The target was the bacterial HTH-type transcriptional regulator SinR.

Target sequence: MSIMLPEIDFERIGQRVKQARIDKGYTQAELGEVIGCSNNHMSHIETGQTKVSLSLLLKLAYALDMDLNFFLMDTPYVEKDRMIDSEIANKLSQCSPSTLLSVNKIIDVLLEQQEREKDSISY

Starting antibody Fv, numbered sequentially along each chain: VH: EVQLVESGGGLVQPGRSLRLSCTASGFKFSTFSMSWVRQAPGKGLEWVAEIQSKKNNYHTEYAESVKGRFTISRDDSKSIVYLQMNSLRTEDTALYYCTRILPLVDFDSPPGPKWLAVWGKGTTVTVSS VL: DIQMTQSPSSVSASVGDRVTITCRASQSISNYLNWYQQKPGKAPKLLIYAADRLRSGVPSRFSGSGSGTDFTLTISSLQPEDFASYFCQQDYSYPWTFGGGTKVEME

All structures and binding outcomes were computed from models of the complex, not measured.

## Mutant 1

The binder was changed by heavy K55R, V105K and F107P. Heavy K55 had grazed target Y62 and D65, and F107 had contacted target S55 and K59. Heavy V105 had nestled among target V34, K59, Y62 and A63, sharing a backbone hydrogen bond with V34. What followed for predicted binding was severe impairment. No reliable docking emerged, possibly because lysine suited the largely nonpolar site poorly.

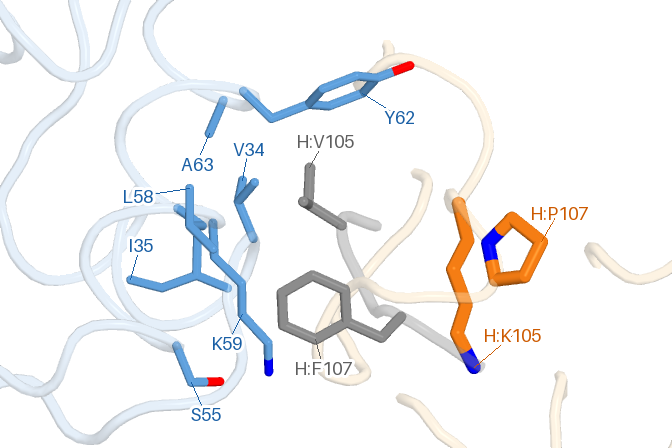
Heavy V105K and F107P overlaid on the earlier pose near target V34, K59 and Y62, with old side chains gray, new ones orange and target residues blue. Each close-up shows one of several predicted models, with close polar atoms joined by dashes; a bond that most other predictions lack is treated as absent in the text.

## Mutant 2

Heavy K55R was paired with light S56Y, where serine had hydrogen-bonded to target E33 through its backbone. Modeling suggested that the binder gained affinity, and this mutant replaced the starting design as the reference. The arginine lay against target Y62, hydrogen-bonded to its backbone and formed a salt bridge with D65. The tyrosine kept the backbone bond, reached target A29 and hydrogen-bonded to N39. Either larger side chain could have contributed.

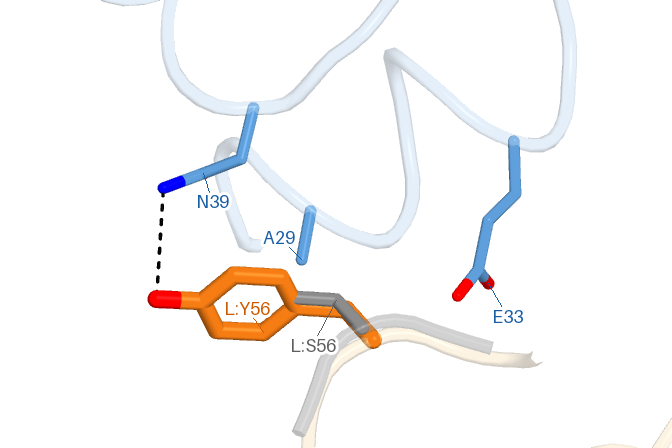
Light S56Y with target A29, E33 and N39.

## Mutant 3

Heavy P111F replaced a proline resting against target Y62. Scoring placed it level with the reference, which was kept. The phenylalanine found no lasting partner, and several contacts elsewhere disappeared, including a salt bridge from heavy D106 to target K59. The proline contact therefore seemed dispensable.

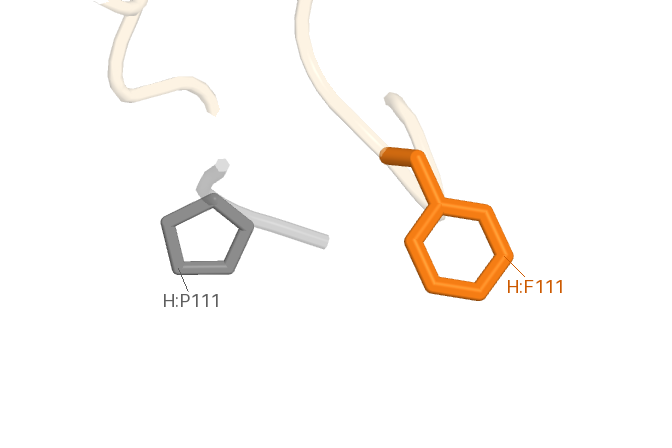
Heavy P111F, with the earlier binder overlaid on the new pose.

## Mutant 4

Heavy R55T and V105Y and light Y56F altered the valine site and both recently acquired side chains. A large impairment of predicted binding followed. The complex could not be modeled with confidence. Tyrosine may have crowded the valine site, while the other substitutions removed hydrogen-bonding groups.

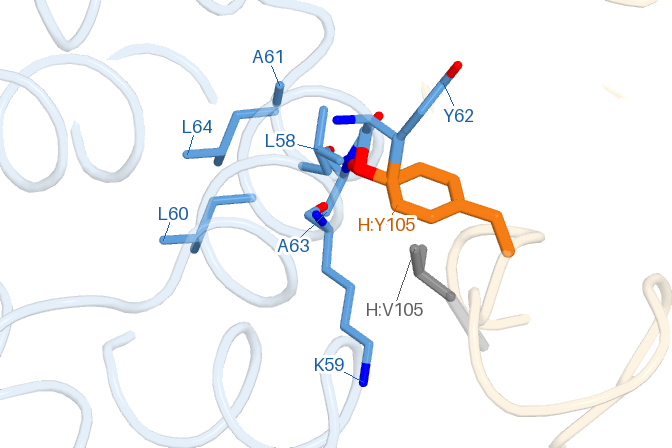
Heavy V105Y with target K59, Y62 and A63.

## Mutant 5

Heavy V105K alone replaced the valine lying between target V34, K59, Y62 and A63. Modeling suggested that the binder lost much of its affinity. No dependable binding mode remained, plausibly because a long, positive side chain was forced beside target K59. This substitution could by itself account for mutant 1.

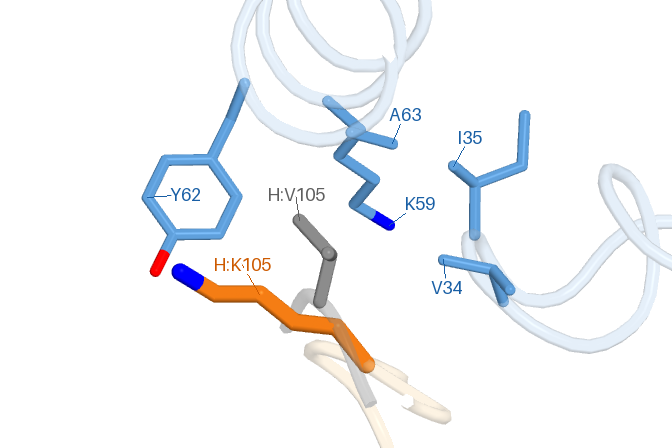
Heavy V105K with target V34, K59, Y62 and A63.

## Mutant 6

Heavy L102Y replaced a leucine touching target Y26, E30 and V34. Scoring placed it below the reference. Tyrosine kept those neighbors and hydrogen-bonded to E30, while heavy T31 engaged target K24. However, heavy F27 left target G25 and heavy D106 lost its bridge to target K59, perhaps outweighing the gains.

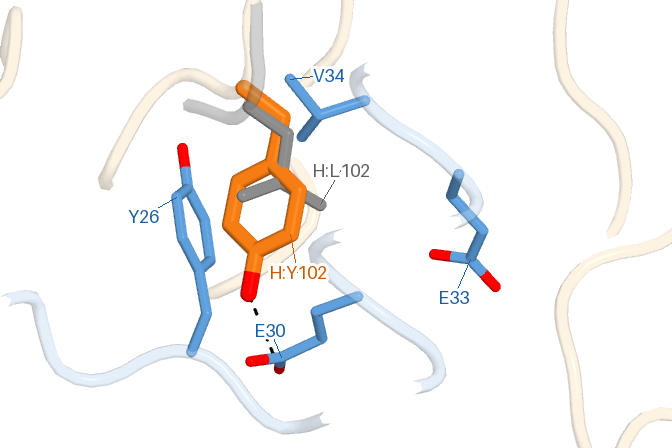
Heavy L102Y with target Y26, E30 and V34.

## Mutant 7

The binder received heavy F32D and R100S and light Y49R. The original residues had, respectively, contacted target K24 and Y26, formed a salt bridge with E30, and leaned on E33. The predicted consequence was severe impairment. The binder's placement became uncertain, possibly from losing aromatic packing and a charge pair together.

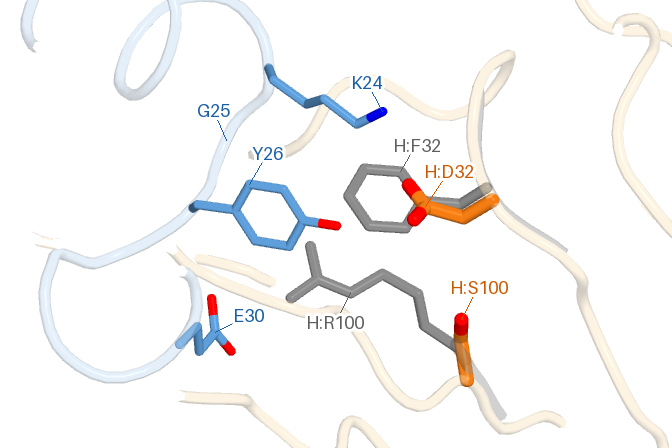
Heavy F32D and R100S overlaid on the earlier pose near target K24, Y26 and E30.

## Mutant 8

Light R55H replaced an arginine that formed salt bridges with target E30 and E33. Modeling suggested that the binder lost affinity. Histidine still touched and hydrogen-bonded to E33 but made neither bridge. This acidic patch apparently preferred a long, positive side chain to a shorter, mostly neutral one.

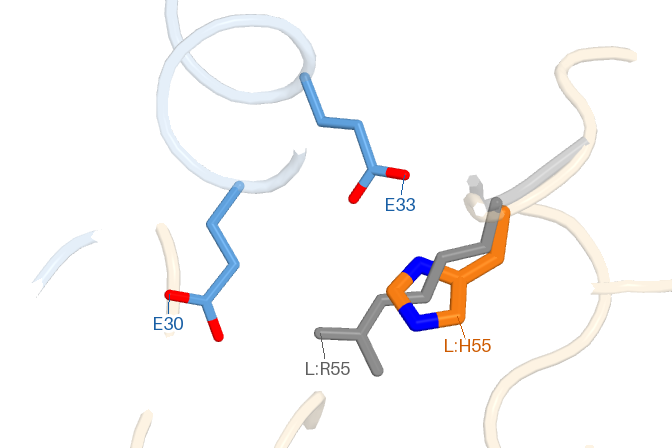
Light R55H with target E30 and E33.

## Mutant 9

Heavy P103E replaced a CDR-H3 proline lying against target V34. Scoring placed it above the reference, and it was carried forward. Glutamate only brushed V34, but heavy F107 gained contact with target Y62 and heavy W115 with target V34, while heavy F27 and V105 lost some packing. Removing the rigid proline may have let the loop settle differently.

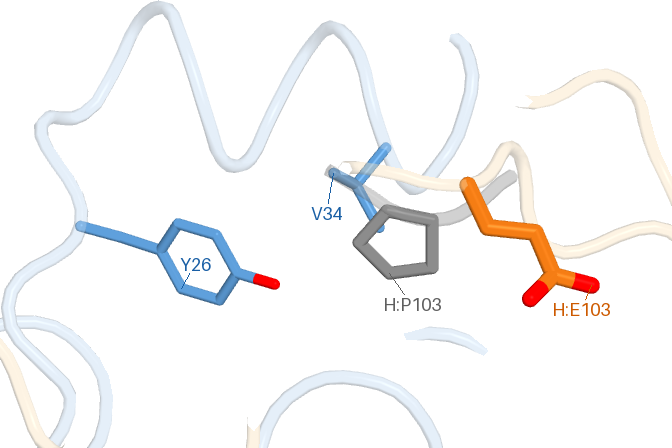
Heavy P103E with target Y26 and V34.

## Mutant 10

Heavy R100H and F107E and light Y49K were combined. The arginine had paired with target E30, the phenylalanine had covered target L58, K59 and Y62, and the tyrosine had touched target E33. Predicted binding was greatly impaired. Histidine made no stable contact and glutamate touched only target K59. A new salt bridge from the lysine to target E33 apparently could not compensate.

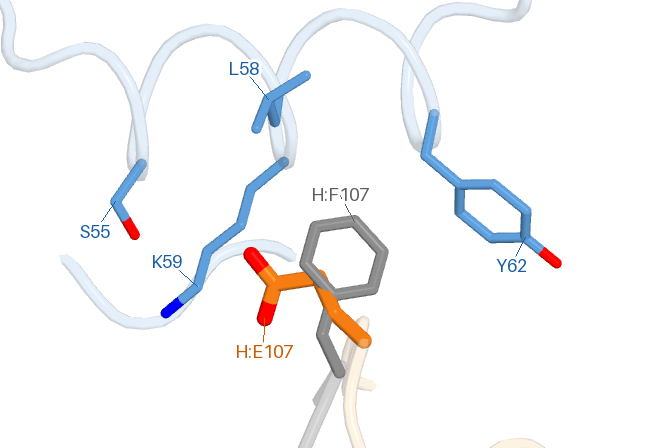
Heavy F107E with target L58, K59 and Y62.

## Mutant 11

Heavy R55K and F107G replaced residues that both contacted target Y62. Modeling suggested a large loss of affinity. Lysine retained only the salt bridge to target D65, and glycine made no lasting contact. Uncovering target L58, K59 and Y62 was a likely cause, although the substitutions were not tested separately.

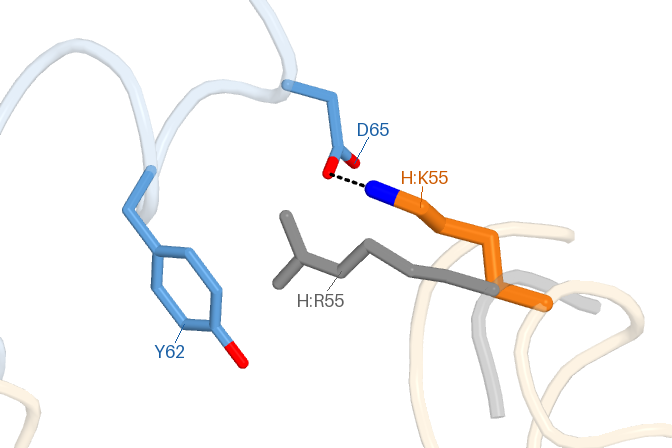
Heavy R55K with target Y62 and D65.

## Mutant 12

Heavy R55G accompanied light Y49F and Y56V. The arginine had engaged target Y62 and D65, both tyrosines had met target E33, and light Y56 had also reached target A29 and N39. Scoring placed the mutant below the reference. Phenylalanine preserved the E33 contact, but glycine lost both of the arginine's partners and valine fell short of N39, suggesting that reach mattered.

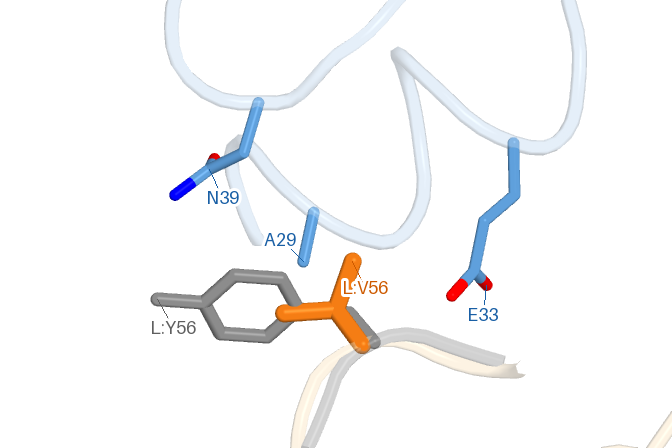
Light Y56V with target A29, E33 and N39.

## Mutant 13

Heavy F32H and R55K changed the phenylalanine against target K24 and Y26 and the arginine at target Y62 and D65. What followed for predicted binding was impairment. Histidine traded packing for a hydrogen bond to Y26, and lysine kept only packing against Y62. Heavy L102 also left target Y26. Any of these losses could have contributed.

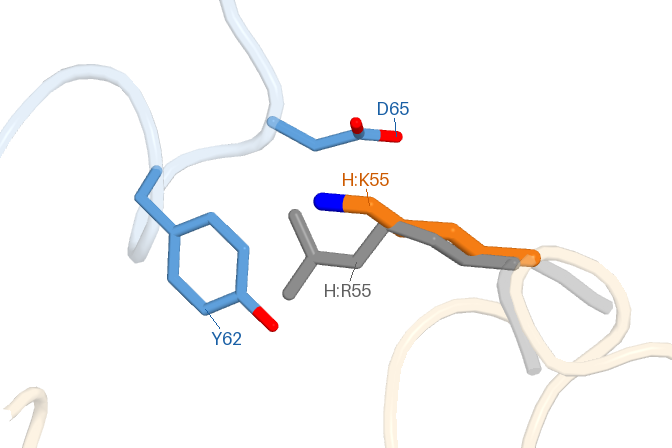
Heavy R55K beside target Y62 and D65.

## Mutant 14

Heavy V105W and W115F were combined with light Y49I. The valine had adjoined target V34, K59 and Y62, the tryptophan target E33 and V34, and the tyrosine target E33. Modeling suggested that affinity fell sharply. No trustworthy arrangement was found, consistent with heavy position 105 having little room for bulk.

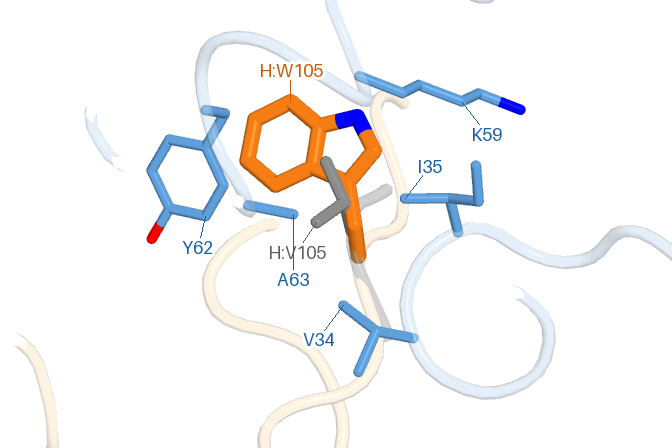
Heavy V105W with target V34, K59, Y62 and A63.

## Mutant 15

Heavy F27M and L102Y were combined with light D91S. The phenylalanine had skimmed target K24 and G25, the leucine had contacted target Y26, E30 and V34, and the aspartate had lacked a stable target partner. Scoring placed the mutant above the reference, which it replaced.

Tyrosine lay against target Y26 and hydrogen-bonded to E30, methionine remained marginal, and serine made no lasting contact. Elsewhere, heavy V2 reached target G25, and the backbones of heavy K28 and T31 bonded to target D23 and K24, respectively. Because L102Y alone had been unfavorable, its effect may have depended on the accompanying substitutions or on heavy E103. The contacts did not settle this.

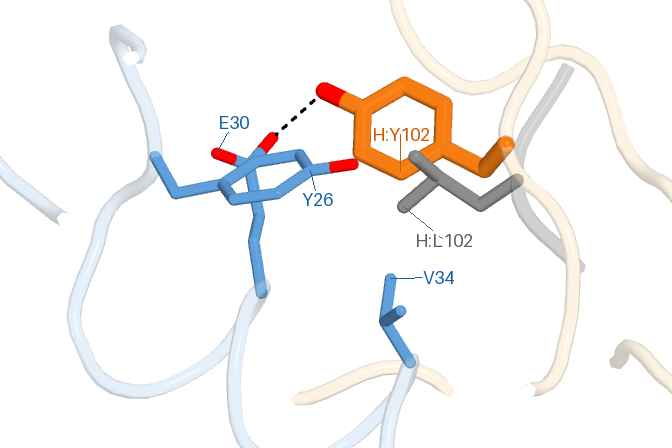
Heavy L102Y beside target Y26, E30 and V34.

## Mutant 16

The binder was changed by heavy F32D and F107E and light Y49H. The original rings had contacted, respectively, target K24 and Y26; L58, K59 and Y62; and E33. Predicted binding was impaired. Aspartate formed a salt bridge with target K24, glutamate bridged to target K59 and hydrogen-bonded to S55, and histidine scarcely reached target E33. Charge pairing apparently could not replace aromatic packing.

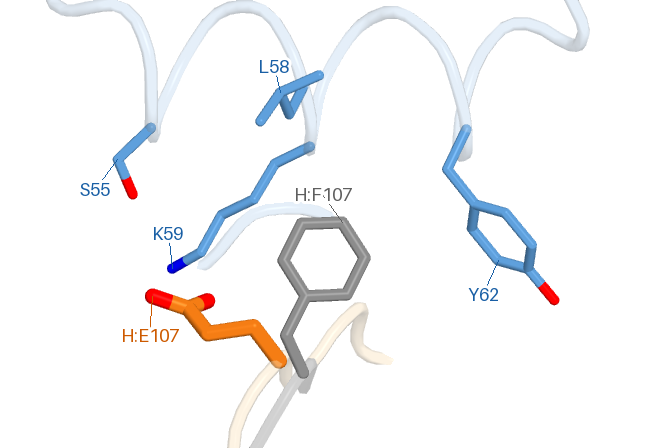
Heavy F107E with target S55, L58, K59 and Y62.

## Final design and target preferences

The best design, mutant 15, carried heavy F27M, K55R, L102Y and P103E and light S56Y and D91S. It was predicted to bind far better than the starting design, with a confidently modeled interface.

Final sequence: VH: EVQLVESGGGLVQPGRSLRLSCTASGMKFSTFSMSWVRQAPGKGLEWVAEIQSKRNNYHTEYAESVKGRFTISRDDSKSIVYLQMNSLRTEDTALYYCTRIYELVDFDSPPGPKWLAVWGKGTTVTVSS VL: DIQMTQSPSSVSASVGDRVTITCRASQSISNYLNWYQQKPGKAPKLLIYAADRLRYGVPSRFSGSGSGTDFTLTISSLQPEDFASYFCQQSYSYPWTFGGGTKVEME

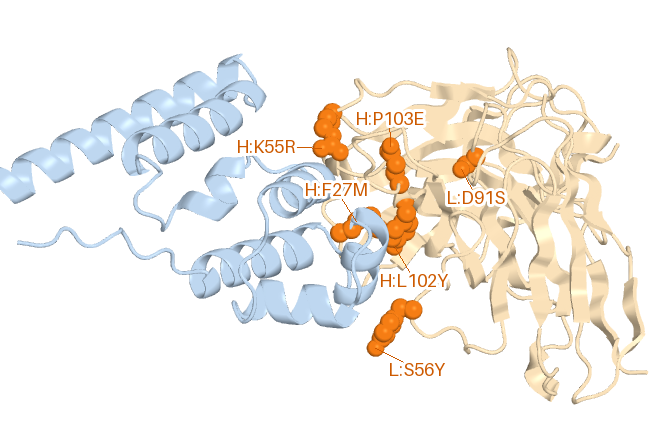
The final complex, with the target pale blue, the binder pale orange and substituted side chains as orange spheres.

The predictions favored a compact, nonpolar valine at heavy 105, backbone-bonded to target V34. They also favored aromatic rings at heavy 107, over target L58, K59 and Y62, and at heavy 32, against target K24 and Y26. Arginine suited heavy 55, beside target Y62 and D65, and heavy 100, opposite target E30. It was also preferred to histidine at light 55, although that residue was not among the final contacts. Heavy Y102 and W115 and light Y49 and Y56 lined the target surface around E30 and E33, and glutamate was preferred to proline at heavy 103.

The models disfavored charge or bulk at heavy 105, shorter replacements for the arginines, and exchanging interface rings for acids, even beside target lysines. Many of these preferences were inferred from combined substitutions, and those at heavy 103 and 105 and light 55 had the most direct support.